Client: I have a nanobody designed against a head-to-tail stopper protein from Actinomycetes.

The target is: MTEPLPGWCTPHSVTVEMHEGAGAYGDTYSAPVALACWRKETRQLVRDKNGDEVVSEAQLRLRPDEEGRDVEALFVPDSRVTLDSGRITYVIGAGRRDGLGFWDHVEVTLQ

The starting design is: QVQLQESGGGLVQAGGSLRLSCAASGNSDDLYLLGWYRQAPGKEREFVAAINNEGRTAYADSVKGRFTISRDNAKNTVYLQMNSLKPEDTAVYYCASIFDGYWGQGTQVTVSS

How does it sit?

Consultant: These structures are models, so every effect on binding is a prediction, not a measurement. Numbering runs sequentially along each chain, without an antibody scheme.

The binder's CDR1 lies against target W8, C9, W38 and K40, and CDR2 covers W8 and W103. CDR3 reaches W38, K40 and R61, while framework Y37 and F47 meet the target loop around L100 and F102. Each mutant is compared with the baseline, the best design so far.

Client: Binder Y32 rests on target W38, and A96 grazes target L100. Would Y32R/A96G be predicted to bind more strongly or more weakly?

Consultant: Far more weakly. No reliable binding pose emerges. Trading a ring for a charge, or loosening the base of CDR3 with glycine, could be responsible.

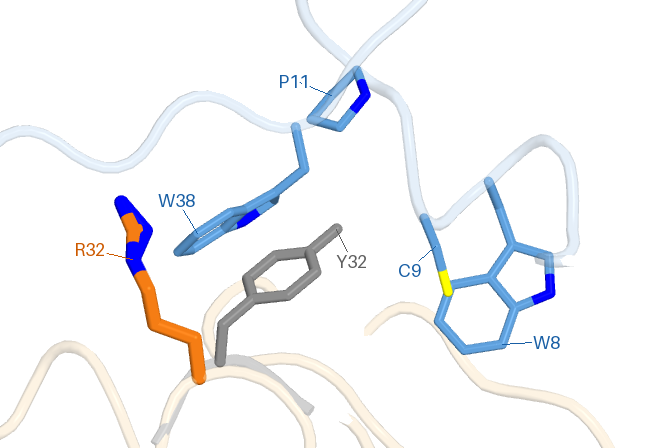
Y32R near target W8, C9, P11 and W38, with the old side chain gray, the new one orange and target residues blue. Throughout, dashed lines are the polar contacts of just the one model drawn; only those that persist from model to model count as bonds in the text.

Client: D29 lies against target W38 and K40, and D100 forms salt bridges with K40 and R61. Is D29E/D100S a stronger binder in the model?

Consultant: Yes, stronger, and it becomes the baseline. E29 keeps both contacts and adds a backbone hydrogen bond with W38, while S100 gives up the salt bridges. Binder Y32 also gains target C9 and P11. The longer glutamate may seat CDR1 better, though either mutation could be responsible.

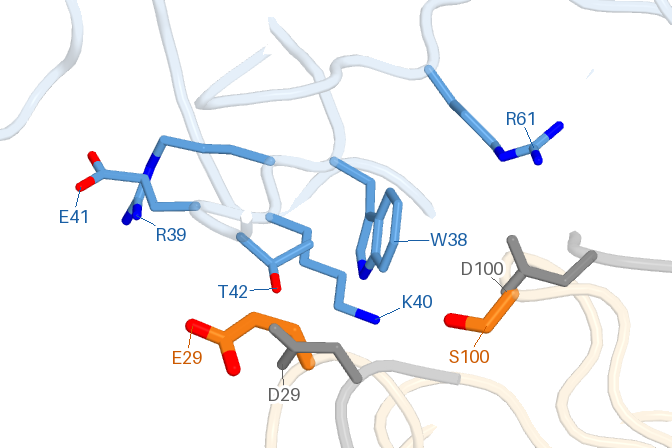
D29E/D100S beside target W38, K40 and R61.

Client: L33 nestles among target W8, C9 and W103, and S100 brushes W38 and K40. Is L33W/S100F harmful or helpful?

Consultant: Very harmful, the predictions suggest. The model cannot place the binder with confidence. Tryptophan may be too large for leucine's niche, although F100 adds bulk too.

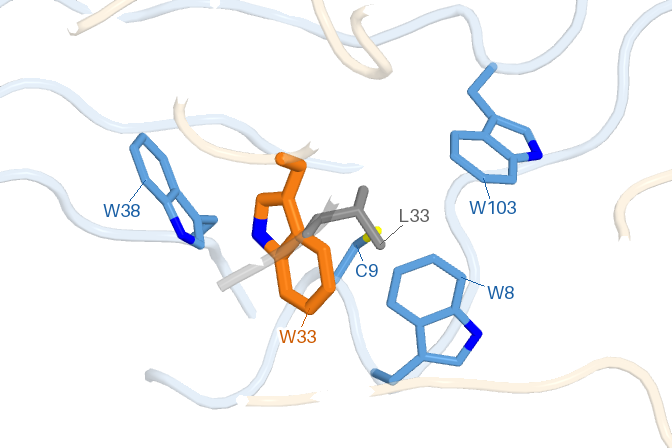
L33W among target W8, C9, W38 and W103.

Client: I98 touches target L100. F99 contacts L5, C9, W38 and R61, with a backbone hydrogen bond to R61. Is I98M/F99I a predicted upgrade?

Consultant: No, a large downgrade. The binder shifts, with M98 against target F102 and W103 and I99 losing L5 and C9. Binder Y37 loses its hold on target L100. Isoleucine's branch near the backbone may fit poorly at 99, or methionine may displace the loop.

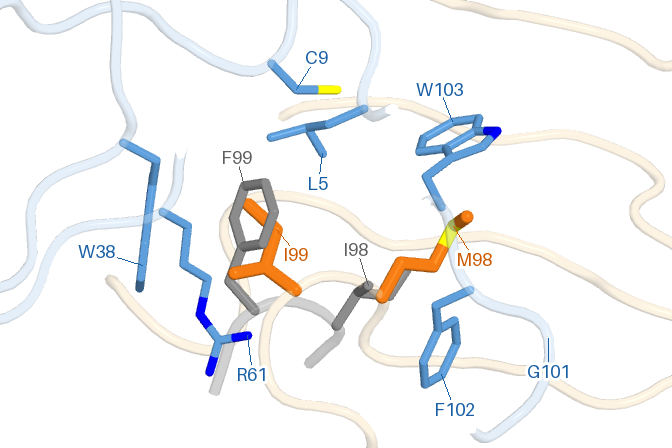
I98M/F99I near target C9, W38, R61, F102 and W103.

Client: I need at least baseline binding. F99 has those same contacts, and binder Y102 has no steady partner. Does F99L/Y102E clear that bar?

Consultant: Yes, it is predicted to surpass it, so both mutations carry forward. L99 lets go of target L5 but keeps C9, W38 and R61, including the hydrogen bond. E102 has no steady partner either. Leucine may fit more comfortably, but the contacts don't explain the gain.

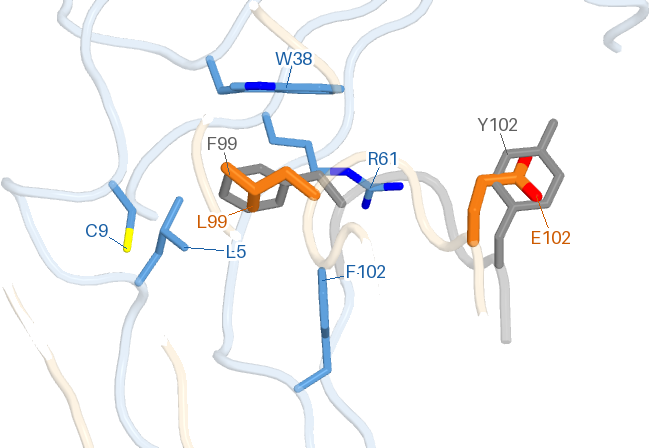
F99L/Y102E with target L5, C9, W38, R61 and F102.

Client: D30 forms a salt bridge with target K40. Y32 now hydrogen-bonds to W8's backbone and lies on C9 and P11. Does D30E/Y32G show enhanced computed affinity?

Consultant: No, greatly diminished, with no dependable pose. Glycine removes the ring and makes the loop more flexible, which probably matters more than lengthening the acid.

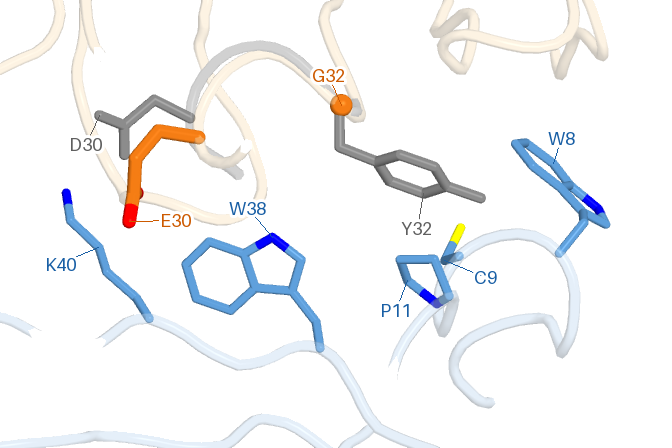
D30E/Y32G laid onto the baseline pose, near target W8, C9, P11 and K40.

Client: L33 sits on target W8, C9 and W103, and L99 on C9, W38 and R61. Would you expect L33F/L99F to be stronger or weaker?

Consultant: Much weaker, by prediction. The pose moves: F33 trades target W103 for W38, and F99 loses W38 and its hydrogen bond to R61. Binder E29 also comes off W38. Two added rings may crowd this patch.

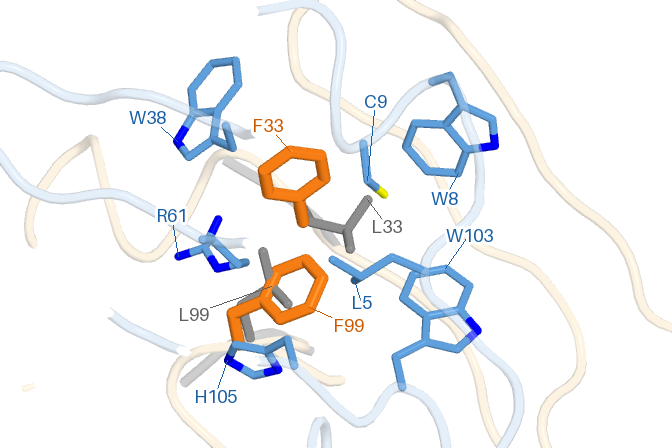
L33F/L99F near target W8, C9, W38, R61 and W103, with the old binder laid onto the new pose.

Client: R56 lies against target W8, and S100 only skims W38 and K40. Is R56F/S100R modelled as a stronger binder?

Consultant: No, weaker. F56 still meets W8, but R100 puts a positive charge near target K40. Repulsion is a plausible cause.

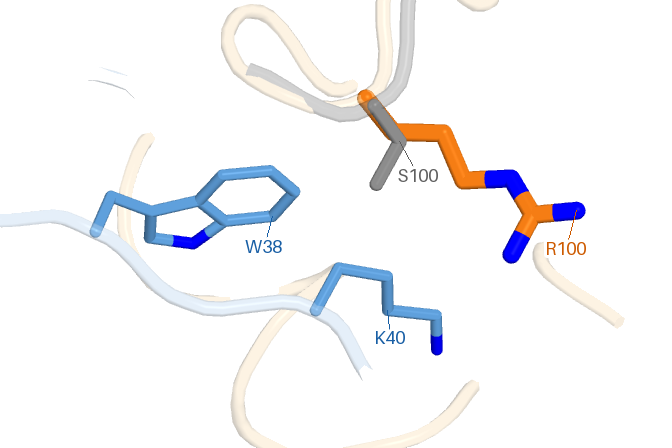
S100R beside target W38 and K40.

Client: Y32 and N52 both hydrogen-bond to target W8's backbone. Y32 also covers C9 and P11, and N52 rests against W8. Is Y32F/N52Y harmful or helpful?

Consultant: Very harmful in the prediction, which yields no trustworthy pose. Both hydrogen bonds are put at risk, and tyrosine may be too bulky for asparagine's place.

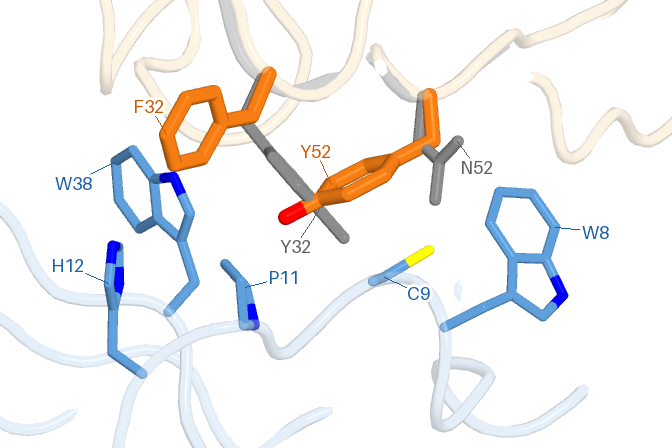
Y32F/N52Y laid onto the baseline pose, near target W8, C9, P11 and W38.

Client: N52 holds target W8, and A58 touches target W8 and W103. Is N52K/A58L an upgrade?

Consultant: No, a large predicted downgrade. Both new residues keep those contacts, hydrogen bond included, yet binder E29 stops packing on target K40, and L99 on R61. A subtle change in seating is possible, but the local contacts offer no explanation.

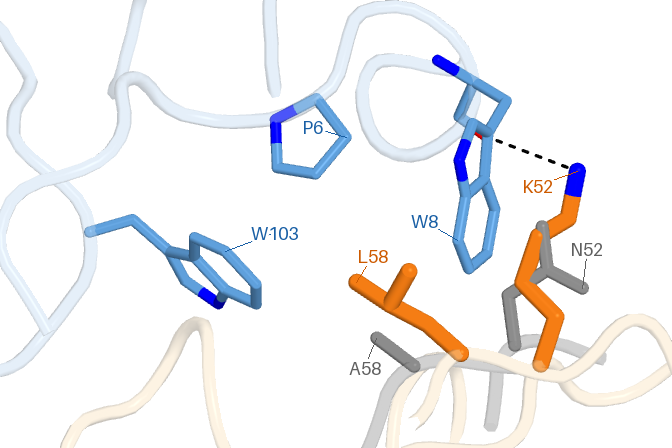
N52K/A58L near target P6, W8 and W103.

Client: T57 grazes target W8, and L99 contacts C9, W38 and R61. Does T57S/L99F at least match the baseline?

Consultant: No, its predicted binding falls far short. S57 stays peripheral, while F99 gains target L5 and loses C9. With so mild a change at 57, the returning phenylalanine is the likelier cause.

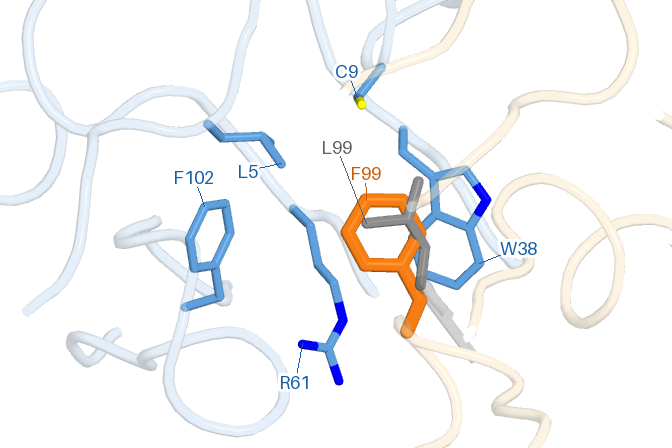
L99F near target L5, C9, W38 and R61.

Client: R56 leans on target W8, and L99 on C9, W38 and R61. Does R56N/L99F show enhanced affinity?

Consultant: No, computed affinity is sharply diminished. N56 still touches W8, and F99 again swaps C9 for L5. The same loss with different partner mutations suggests this baseline prefers leucine at 99.

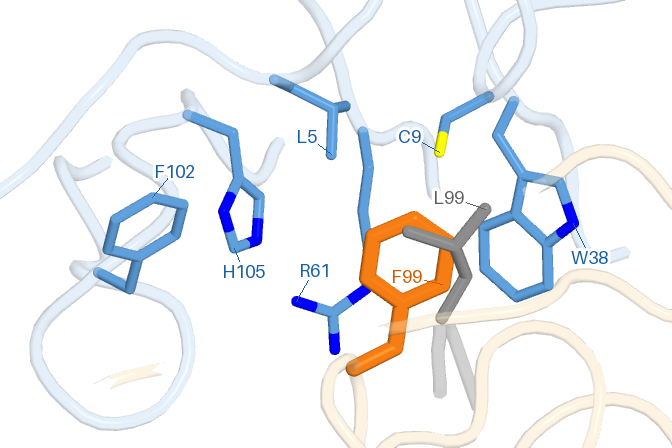
L99F with target L5, C9, W38, R61 and H105.

Client: E29 contacts target W38 and K40, N52 contacts W8, and each makes a hydrogen bond. Would E29D/N52H bind more strongly or more weakly?

Consultant: Far more weakly, the model suggests, and it settles on no convincing pose. The starting design binds in the model with D29, so suspicion leans toward histidine's ring beside W8.

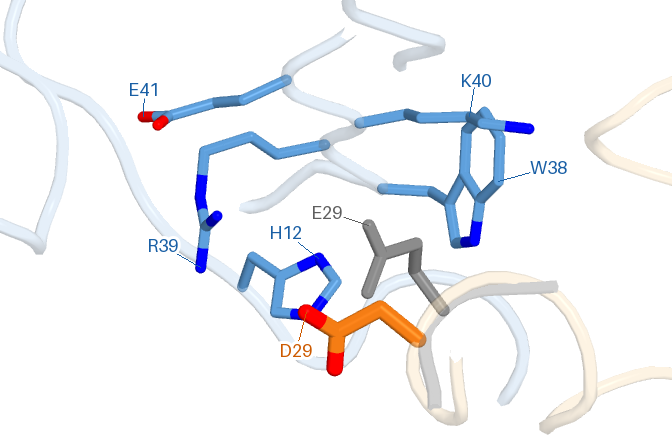
E29D, with the mutant laid onto the baseline pose, near target W38, R39 and K40.

Client: Y32 meets target W8, C9 and P11, and A58 meets target W8 and W103. Is Y32A/A58V a stronger binder?

Consultant: No, it is predicted to be much weaker, and its placement is uncertain. Alanine probably leaves C9 and P11 uncovered, though valine may contribute.

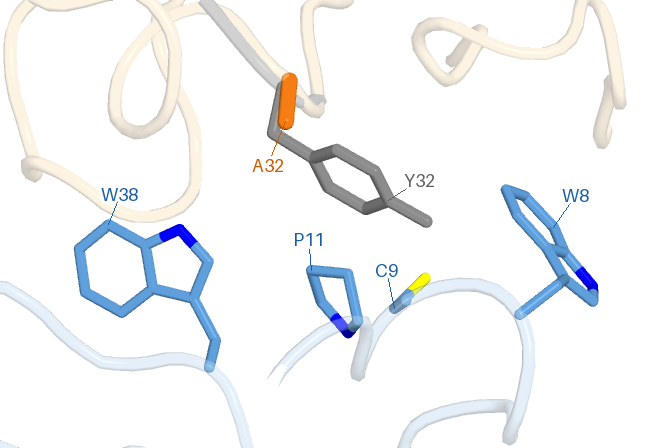
Y32A, with the mutant laid onto the baseline pose, near target W8, C9, P11 and W38.

Client: E29 holds target W38 and K40, and L99 sits against C9, W38 and R61. Is E29Q/L99H harmful or helpful?

Consultant: Very harmful, going by the prediction. Q29 makes only glancing contact and loses the hydrogen bond with W38. H99 gains one to C9's backbone but no longer packs against R61. Removing negative charge near K40 and putting a polar ring in a greasy spot may both cost.

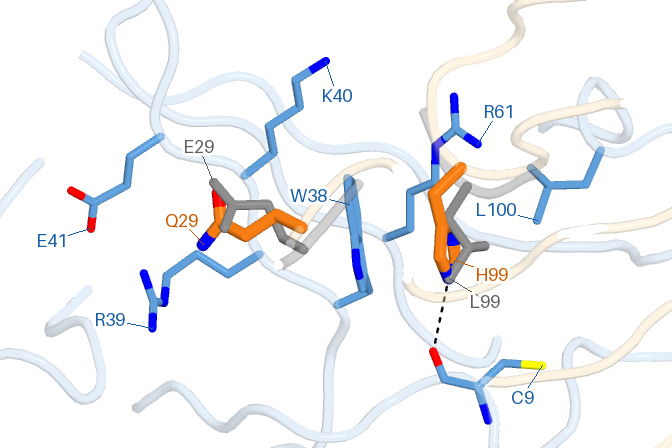
E29Q/L99H near target C9, W38, K40 and R61.

Client: R56 rests on target W8, and I98 now just brushes target F102. Is R56M/I98F an upgrade?

Consultant: No, the model makes it a steep downgrade. M56 keeps W8, and F98 presses on target F102 and W103, but binder E29 loses W38 and Y32 loses P11. The larger residue at 98 may lever CDR1 out of place.

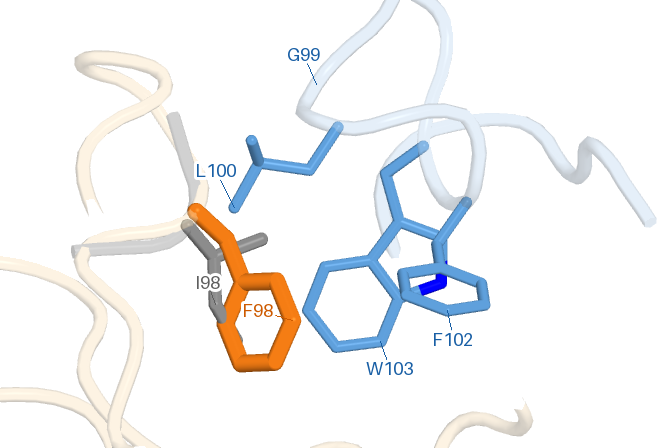
I98F near target L100, F102 and W103, with the old binder laid onto the new pose.

Client: Y32 hydrogen-bonds to target W8 and covers C9 and P11, while A58 touches target W8 and W103. Does Y32F/A58R at least match the baseline?

Consultant: Yes, its predicted binding surpasses it, making it the new baseline. F32 loses the hydrogen bond but keeps C9 and P11. R58 retains both tryptophans, adds target F102 and forms a salt bridge with E3. That reach may explain the gain, although neither mutation is tested alone. Since F32 is tolerated here, N52Y looks the likelier problem in Y32F/N52Y.

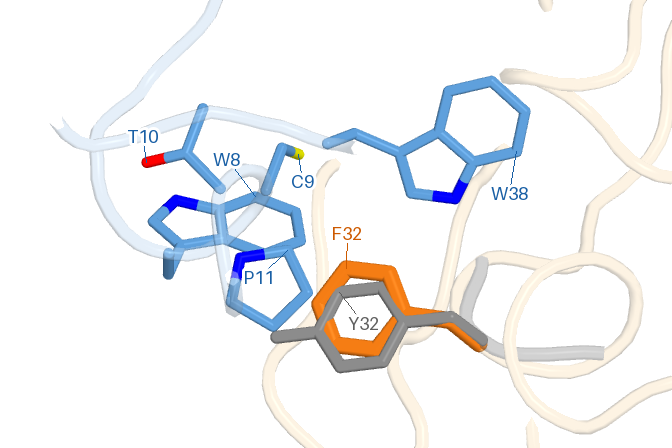
Y32F near target W8, C9, P11 and W38.

Client: Which design is best overall?

Consultant: This one, carrying D29E/Y32F/A58R/F99L/D100S/Y102E. It is predicted to bind far better than the start, with a confidently modelled interface.

Its sequence is: QVQLQESGGGLVQAGGSLRLSCAASGNSEDLFLLGWYRQAPGKEREFVAAINNEGRTRYADSVKGRFTISRDNAKNTVYLQMNSLKPEDTAVYYCASILSGEWGQGTQVTVSS

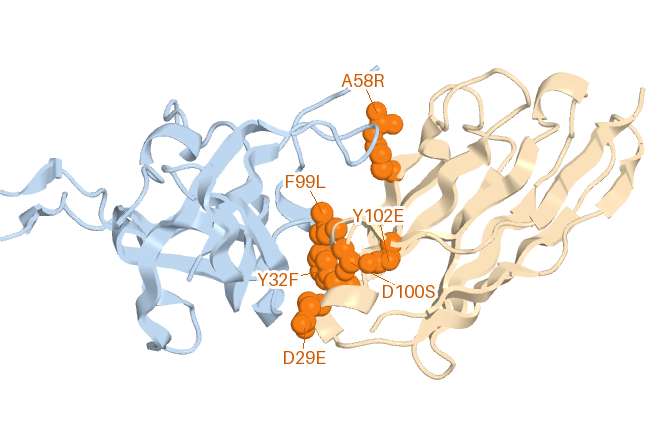
The final complex, with the target pale blue, the binder pale orange and side chains that differ from the start as orange spheres.

Client: What does this target want from a binder?

Consultant: The predictions favor close-fitting cover for its exposed aromatics, with complementary charges at the edges. On the binder, that means glutamate at 29 and aspartate at 30 by target W38 and K40, and an aromatic ring at 32 over C9 and P11. Leucines suit 33, against W8, and 99, against W38 and R61. Asparagine at 52 holds W8's backbone, and arginine at 58 reaches past W8 to E3. Binder Y37, F47, A50 and I98 cover the target loop from L100 to W103.

The predictions disfavor losing the ring at 32, adding rings at 33, 52, 98 or 99, and placing positive charge near target K40. Because the mutations come in pairs, each of these preferences is an inference.